# Shaping a nanobody against serine acetyltransferase

A lysine on a strand of serine acetyltransferase stands out in the binding site: two loops of the starting nanobody meet there, pairing with its charge, packing against it and forming backbone hydrogen bonds. All structures and binding effects described here are computed, and none has been measured.

Target sequence: MINSIEKLHSYKTEDLKRYGNHKPTFKDLILHNESWYIYQYIKHLRYVEYYRNTKKSKILFLYHFFKYKRLGFKLKITIYPNTVGPGFRIYHVGDFIHVKPTCRIGRNCTILPGVVFGNKYEQADNAPVVVGDNCYLGLGAKIFGSVKIGNNVTIGANSVVTKDIPDNAIVGGIPAKIIRFKGNANKERE

Starting nanobody: QVQLVETGGGLVQTGGSLRLSCKASGRTFRIDYMGWFRQAPGKERDFVAKIERVQDIETYADSVKGRFTISRDNASNMVYLLMNNLKPEDTAVYYCAASDRMTIKSLGPEEFDYWGQGTQVTVSS

Structure prediction before any mutation:
Amino acid sequence: MINSIEKLHSYKTEDLKRYGNHKPTFKDLILHNESWYIYQYIKHLRYVEYYRNTKKSKILFLYHFFKYKRLGFKLKITIYPNTVGPGFRIYHVGDFIHVKPTCRIGRNCTILPGVVFGNKYEQADNAPVVVGDNCYLGLGAKIFGSVKIGNNVTIGANSVVTKDIPDNAIVGGIPAKIIRFKGNANKERE
Amino acid sequence: QVQLVETGGGLVQTGGSLRLSCKASGRTFRIDYMGWFRQAPGKERDFVAKIERVQDIETYADSVKGRFTISRDNASNMVYLLMNNLKPEDTAVYYCAASDRMTIKSLGPEEFDYWGQGTQVTVSS
Repeated sequence: MINSIEKLHSYKTEDLKRYGNHKPTFKDLILHNESWYIYQYIKHLRYVEYYRNTKKSKILFLYHFFKYKRLGFKLKITIYPNTVGPGFRIYHVGDFIHVKPTCRIGRNCTILPGVVFGNKYEQADNAPVVVGDNCYLGLGAKIFGSVKIGNNVTIGANSVVTKDIPDNAIVGGIPAKIIRFKGNANKERE
Repeated sequence: QVQLVETGGGLVQTGGSLRLSCKASGRTFRIDYMGWFRQAPGKERDFVAKIERVQDIETYADSVKGRFTISRDNASNMVYLLMNNLKPEDTAVYYCAASDRMTIKSLGPEEFDYWGQGTQVTVSS
């Protein structure tokens, strides 16, 4: 949660690391490279979180809020404030991304286009989804809460997740099932 | 199931410092909150501090704010309590606790489903 200037700077630093510490430049803007627009969206999201949580400036909140909303509409991205941890990376746009208010996503996660967090049932309330650190959510994956996803999980493209996923799992399919475990966890299960 | 093991308790002088550690094992991905409670002789378990798993939201009891710091290390499944400027009133058995609830509404022990064995902290005058 970005509730101090120190946390704001830390989150922005961790986000920039996902670009190899080289933020998109004016050249990327001129060429309409998607990386510039995605970077700006996440940057404004971080400022929206800061000013909403600290209430330090209504004017700066509104400035960043309108920038974040405009970019979100343009990119077809909806990520609610206080849902994604530092080091967050979206690769590509071109399909709809939705991260609902009841999501909590850890550090260094990657989301591809078409990833949506939803509910299992038509009448369900905003069922929470918790995602650990260092997860990769593949193109078009759907995660239907309530679901707990561990650390270092890879969700394959177009997978539908309806059940909890333990640490280090690679999952895929409809419904998503564990394909294998990464590293030492995989050795222990062999 | 989740198992919690505390270490780092002991005897310390007033004004001193101690660092408690808690190792979580088992299905730790299900744990959304970890924290510390303490129990002095003849008293109920009192909340000390908690930390939320994915966004590191820290909460402290008023009696320890500014003196105690909770932190975690996801890679090692460790939670730490750094206790500075210790007072005789801090003498208690300290328990590591964990909750698999995605939202908790109180700071009471009823919100926590998993407990360690406890470690004694004694602060002498």

Numbering runs sequentially along each chain and follows no antibody scheme. Every swap is in the binder, whose three binding loops are CDR1, CDR2 and CDR3. Each variant is built from and compared with the reference, the best design so far, initially the starting nanobody.

## 1. Val54Tyr/Gln55His

In CDR2, Val54 rests against target Arg104 and Val130, while Gln55 hydrogen-bonds to the target backbone at Met1 and Thr83. What happens when both become rings?

Prediction: The variant underperforms in silico. Its placement on the target is uncertain, so contacts cannot explain why.

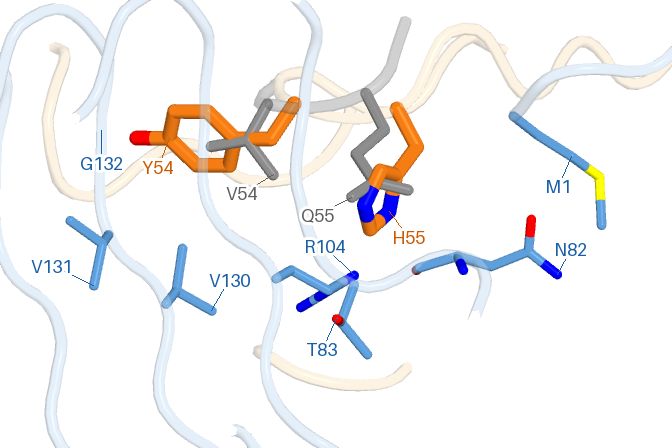
Val54Tyr/Gln55His near target Met1, Thr83, Arg104 and Val130, with old side chains gray, new ones orange and target residues blue. These views use one predicted model apiece and draw its polar contacts as dashes; some don't hold up in repeat predictions, and the text doesn't count them.

## 2. Asp32Glu/Gln55Gly

Asp32 in CDR1 forms a salt bridge with target Lys148. What if it lengthens while Gln55, bonded to target Met1 and Thr83, loses its side chain?

Prediction: This is expected to be a much weaker binder. No reliable binding geometry emerges, leaving the cause open.

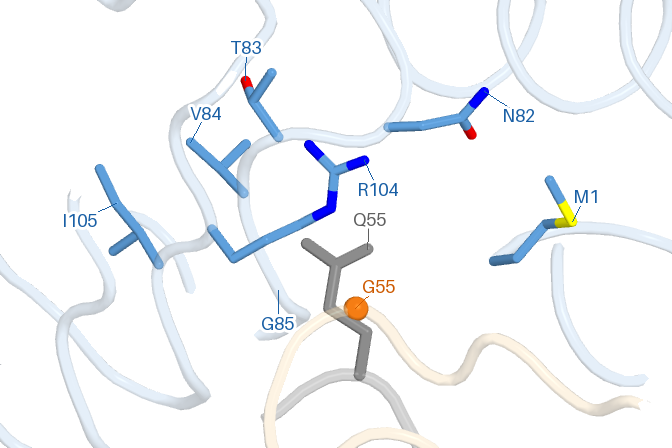
Gln55Gly near target Met1, Thr83 and Arg104.

## 3. Ile57Leu/Met102Phe

Ile57 in CDR2 touches target Met1, and Met102 in CDR3 lies across target Pro128, Val129, Val130 and Lys148. How do leucine and phenylalanine compare?

Prediction: The pair outperforms in silico and becomes the reference. Phe102 gives up target Val129 but adds Ser146 and Val147, while Leu57 only grazes target Asn3. Binder Asp32 gains contact with target Val130, and binder Asp56 with target Lys7. A flat ring probably suits this largely nonpolar patch, though neither swap is tested alone.

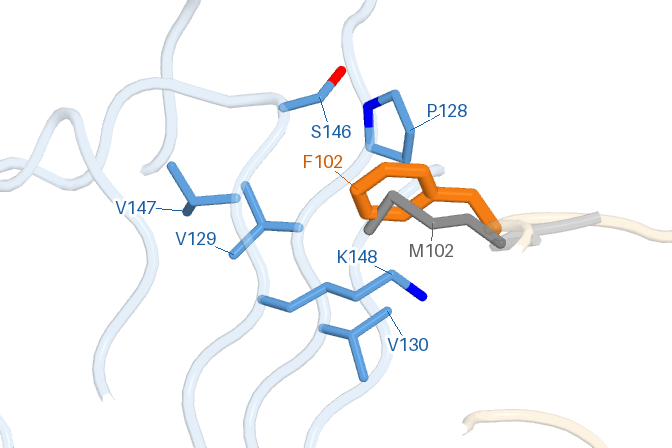
Met102Phe among target Pro128, Val130, Ser146, Val147 and Lys148.

## 4. Asp32Thr/Phe102Leu

Asp32 meets target Val130 and Lys148, both part of the patch under Phe102. What follows from a neutral threonine and a smaller leucine?

Prediction: A weaker binder is expected. Thr32 touches target Lys148 without a salt bridge, and Leu102 keeps only target Pro128 and Lys148. Reduced coverage of the patch is a plausible cause, with the charge's role unresolved.

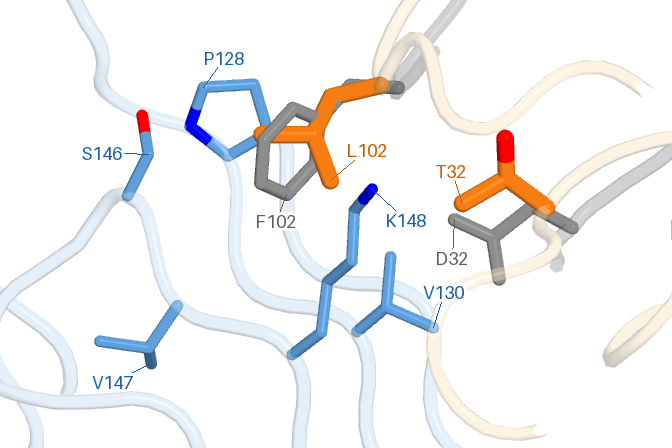
Asp32Thr/Phe102Leu beside target Pro128, Val130 and Lys148.

## 5. Arg30Leu/Phe102Ile

Arg30 in CDR1 pairs with target Asp164 and makes a backbone hydrogen bond with Lys148, while Phe102 covers the target's Val130 patch. How do two aliphatic replacements fare?

Prediction: They underperform in silico. Leu30 keeps the backbone bond but cannot form the salt bridge, and Ile102 loses target Val130, Ser146 and Val147. Either loss could contribute.

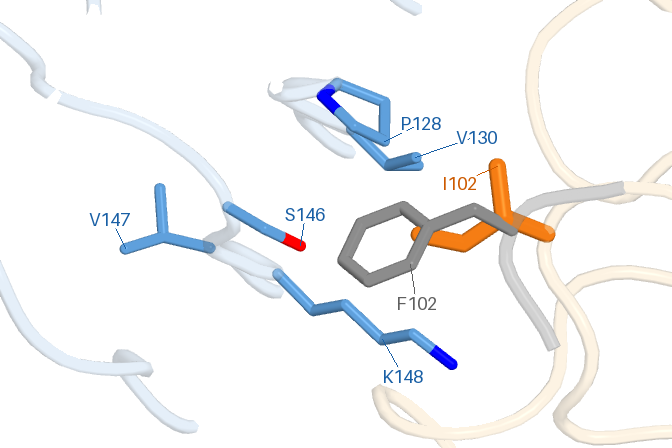
Phe102Ile with target Pro128, Val130, Ser146, Val147 and Lys148.

## 6. Phe29Tyr/Arg53Asn

Phe29 in CDR1 sits against target Gly150, Asp164, Ile165 and Pro166. Arg53 in CDR2 brushes several target residues, including Val130 and Asn151. What do an added hydroxyl and a shorter, neutral side chain do?

Prediction: The variant is expected to be a weaker binder. Tyr29 retains only target Ile165 and Pro166, and Asn53 makes no lasting contact, although binder Asp32 and Glu52 gain salt bridges to target Arg104. Binder Arg53 may matter more than its light contacts suggest.

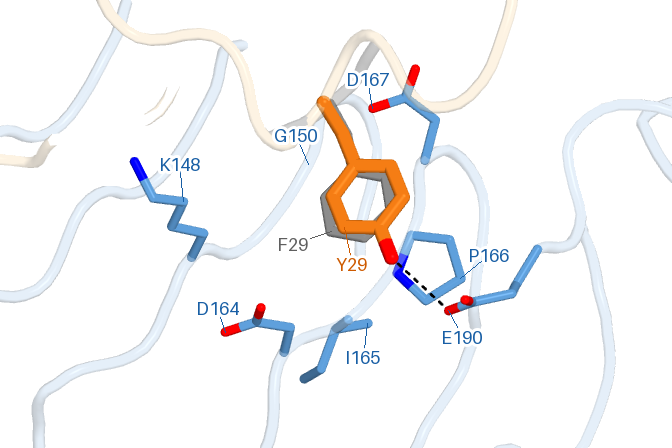
Phe29Tyr near target Gly150, Asp164, Ile165 and Pro166.

## 7. Val54Pro/Gln55Leu/Leu57Asp

In the reference, Val54 touches target Arg104, Gly106 and Val130, Gln55 meets target Met1 and Arg104, and Leu57 skims target Asn3. What comes of changing all three?

Prediction: A stronger binder is expected, and all three swaps carry forward. Pro54 lies along target Arg104 to Gly106, Leu55 reaches target Gly85, Gly106 and Arg107, and both make backbone hydrogen bonds with that Arg107. Asp57 bonds to the backbone of target Met1. Proline may steady the loop while aspartate supplies an acceptor that leucine lacks, but their effects cannot be separated.

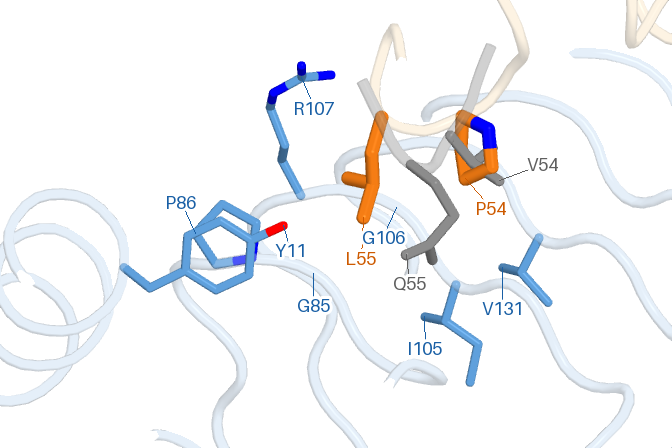
Val54Pro/Gln55Leu beside target Gly85, Ile105, Gly106 and Arg107.

## 8. Arg30Ile/Arg53Tyr/Asp100Glu

Arg30 pairs with target Asp164, Arg53 lightly touches the target around Gly132 and Gly150, and Asp100 in CDR3 has a backbone bond with target Lys148. What if both arginines go and the acid lengthens?

Prediction: The variant underperforms heavily in silico. Ile30 and Glu100 keep their backbone bonds, but the bridge to target Asp164 disappears and Tyr53 merely grazes target Arg104. Binder Arg101 also loses a backbone bond with target Lys148. Removing the arginines is a likely contributor.

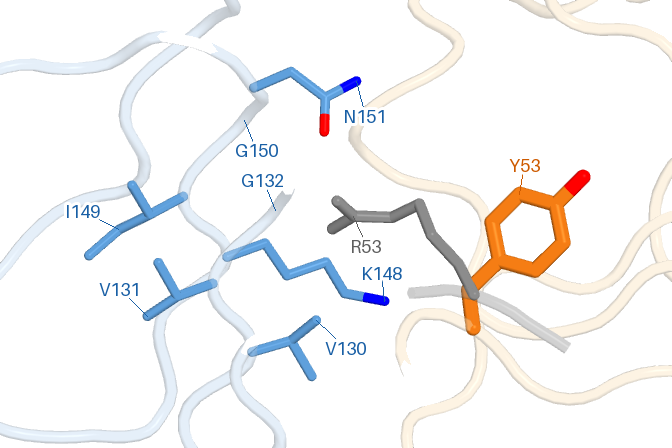
Arg53Tyr near target Val130, Gly132, Gly150 and Asn151.

## 9. Arg53Gly/Leu55Thr/Asp56Ser

Beside the lightly engaged Arg53, Leu55 contacts target Gly85, Gly106 and Arg107, and Asp56 forms a salt bridge with that arginine. How does CDR2 respond to three smaller residues?

Prediction: A far weaker binder is expected. Gly53 has no stable contact, Thr55 and Ser56 make only faint ones, and Pro54 loses its bond with target Arg107. The loop probably gives up too much packing and charge pairing at once.

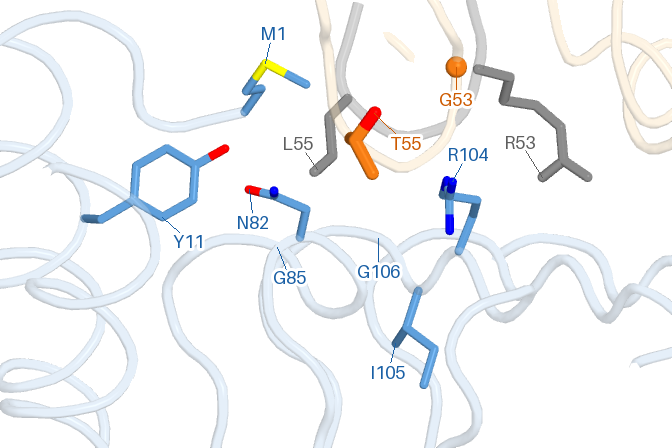
Arg53Gly/Leu55Thr with target Met1, Gly85, Arg104 and Gly106.

## 10. Pro54Val/Phe102Ile

Pro54 follows target Arg104 to Arg107. Phe102 covers the target's Val130 patch and now also has a backbone bond with target Arg104. What happens with valine restored and the aromatic ring replaced?

Prediction: This underperforms by a wide margin in silico. Val54 lacks the bond with target Arg107, Leu55 leaves target Gly85 and Gly106, and Ile102 holds only target Pro128 and Lys148. Disturbing two loops together may explain the size of the drop.

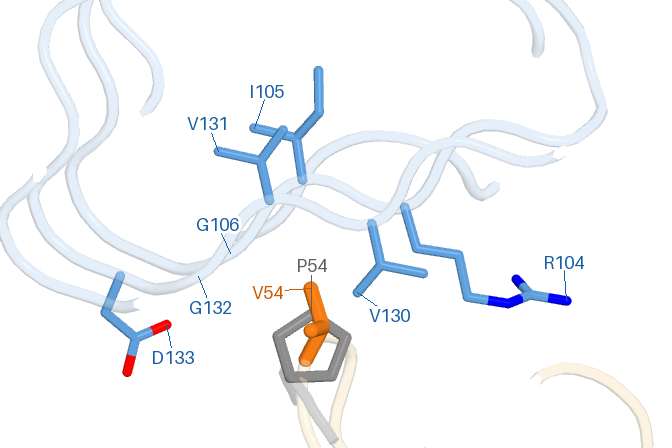
Pro54Val beside target Arg104, Ile105, Gly106 and Val130.

## 11. Arg53Met/Pro54Val

Arg53 skims the target around Gly132 and Gly150, and Pro54 bonds with target Arg107. How does valine fare next to methionine, with Phe102 retained?

Prediction: The result is expected to be a weaker binder. The nanobody shifts, Met53 finds no steady partner, and Val54 touches only target Arg104 and Ile105. The lost backbone bond may again contribute, as may the missing binder arginine.

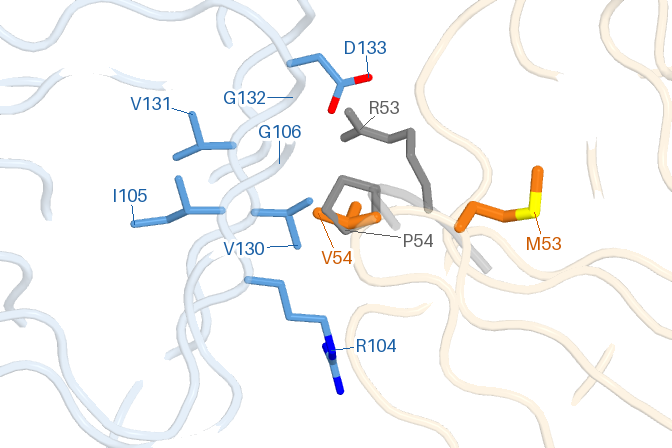
Arg53Met/Pro54Val near target Arg104, Ile105, Val130 and Gly132.

## 12. Phe29Val/Arg30Asp/Phe102Trp

Phe29 and Arg30 engage the target loop around Asp164, while Phe102 covers the target's Val130 patch. What results from shrinking the first, reversing the second's charge and enlarging the third?

Prediction: The combination greatly underperforms in silico. The nanobody moves, Val29 and Asp30 only brush target Lys148, and binder Asp56 loses its salt bridge. Trp102 keeps most of the patch, so CDR1 is the likelier cause, perhaps through lost packing and repulsion from target Asp164.

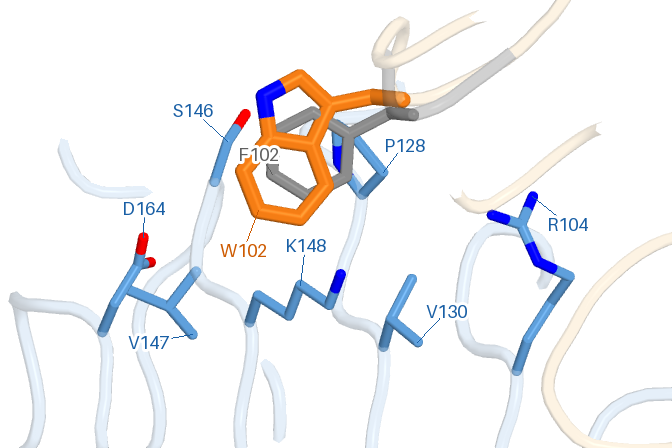
Phe102Trp among target Pro128, Val130, Ser146 and Lys148.

## 13. Phe29Tyr/Pro54Trp

Phe29 rests on target Gly150 and Asp164 to Pro166, and Pro54 on target Arg104 to Gly106. What do larger side chains bring?

Prediction: The variant performs about the same in silico, and the reference stays. Tyr29 keeps target Ile165 and Pro166. Trp54 spreads over target Asn82, Thr83, Arg104 and Ile105, bonding to the backbone of the last, and binder Arg53 bonds to the backbone of target Ile149. These gains may offset the lost bond with target Arg107.

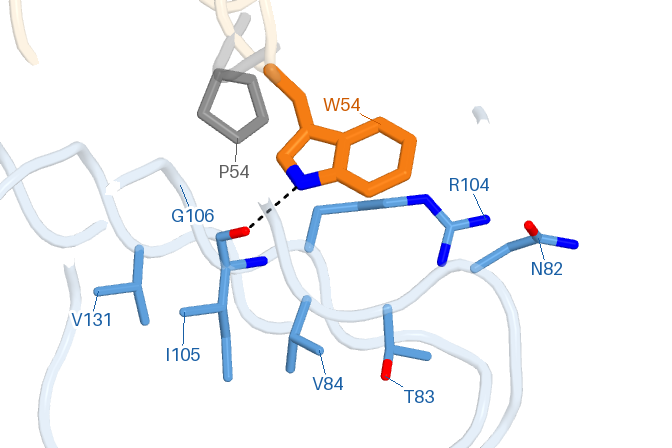
Pro54Trp beside target Asn82, Thr83, Arg104 and Ile105.

## 14. Leu55Phe/Phe102Gly

Leu55 touches target Gly85, Gly106 and Arg107, and Phe102 spans the target's Val130 patch. What if CDR2 gains a ring and CDR3 loses one?

Prediction: A weaker binder is expected. Phe55 lies against target Asn82 to Gly85 and Arg104, but Gly102 scarcely reaches target Lys148. The new packing apparently cannot make up for the uncovered patch.

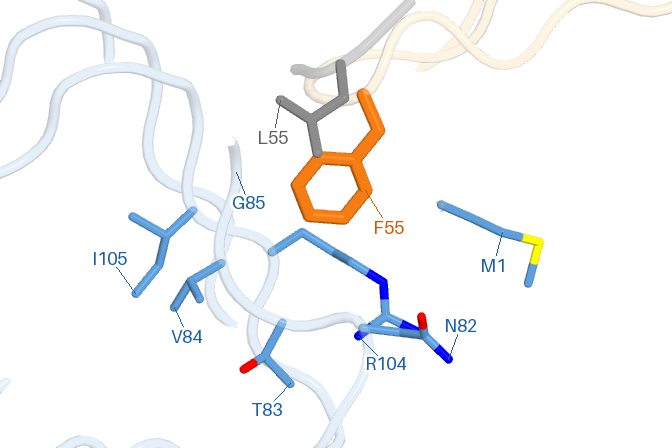
Leu55Phe near target Asn82, Thr83, Val84, Gly85 and Arg104.

## 15. Arg27Lys/Phe29Gly/Asp56Glu

Arg27 in CDR1 pairs with target Glu190, Asp56 pairs with target Arg107, and Phe29 rests on the target loop around Ile165. What if both charges are preserved while the ring is removed?

Prediction: The variant underperforms sharply in silico. Lys27 and Gly29 make no persistent contact, and Glu56 only grazes target Arg107. Losing the ring probably hurts, and the salt bridges may depend on side-chain shape as well as charge.

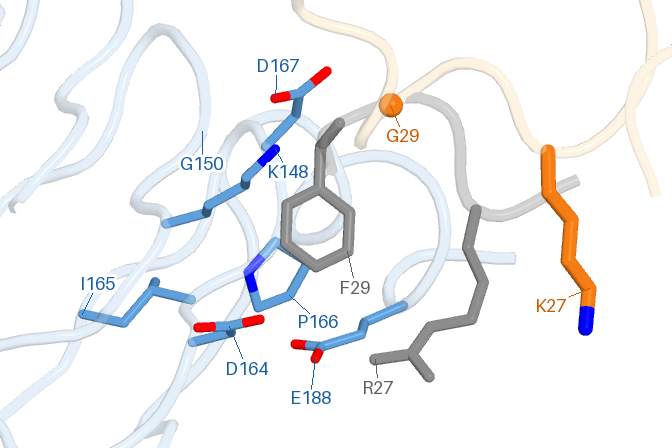
Arg27Lys/Phe29Gly with target Asp164, Ile165, Pro166 and Glu190.

## 16. Phe29Tyr/Asp32Val

Phe29 contacts target Gly150 and Asp164 to Pro166. Asp32 touches target Val130 and forms salt bridges with target Arg104 and Lys148. How does tyrosine fare when that acid turns nonpolar?

Prediction: The pair outperforms in silico and becomes the reference. Tyr29 holds target Ile165 and Pro166, Val32 lightly touches target Val130 and Lys148, and Leu55 moves to target Thr83 and Arg104. With two salt bridges and Pro54's backbone bond gone, the contacts do not explain the gain. Valine might avoid the cost of stripping water from an acid, but neither swap is isolated.

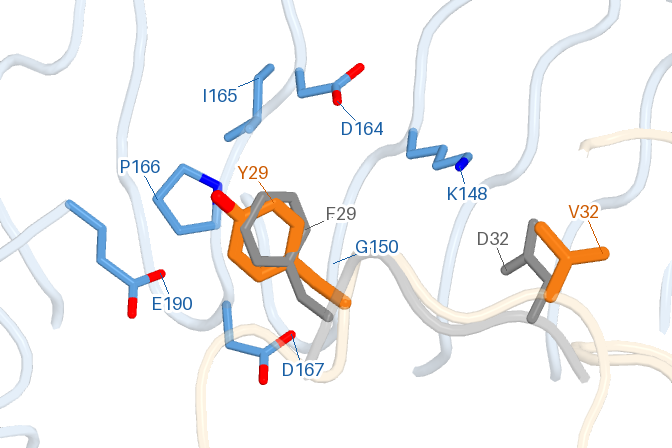
Phe29Tyr/Asp32Val near target Lys148, Asp164, Ile165 and Pro166.

## The resulting design

Variant 16 is the best overall, carrying Phe29Tyr/Asp32Val/Val54Pro/Gln55Leu/Ile57Asp/Met102Phe. It is expected to be a far stronger binder than the starting nanobody, and its interface is modelled with confidence.

Final sequence: QVQLVETGGGLVQTGGSLRLSCKASGRTYRIVYMGWFRQAPGKERDFVAKIERPLDDETYADSVKGRFTISRDNASNMVYLLMNNLKPEDTAVYYCAASDRFTIKSLGPEEFDYWGQGTQVTVSS

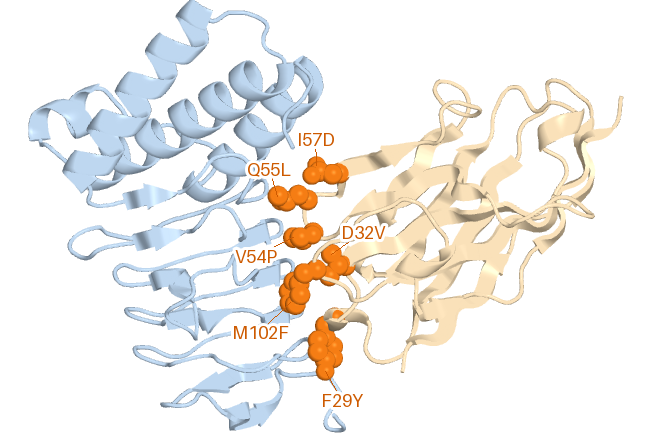
The whole final complex, with the target pale blue, the binder pale orange and side chains that differ from the start as orange spheres.

## What this target wants from a binder

Because swaps always come in groups, these preferences are inferred. The predictions favor phenylalanine at binder position 102, covering target Pro128, Val130 and Ser146 to Lys148, and an aromatic ring at binder position 29 against target Ile165 and Pro166. They also favor keeping binder Arg30 opposite target Asp164. Binder Arg30 and Asp100 make backbone bonds with target Lys148, and framework Asn74 bonds to target Asp133 and Asn151.

In CDR2, the favored combination is Pro54 and Leu55 against target Arg104 and its surroundings, with Asp57 bonding to the backbone of target Met1. Tryptophan appears tolerated at binder position 54, and position 32 needs no acid, at least alongside Tyr29.

The predictions argue against small or aliphatic residues at binder positions 29 and 102, and against replacing binder Arg30, Arg53 or Asp56. Every variant making one of those swaps underperforms in silico, even at Arg53, whose contacts look slight.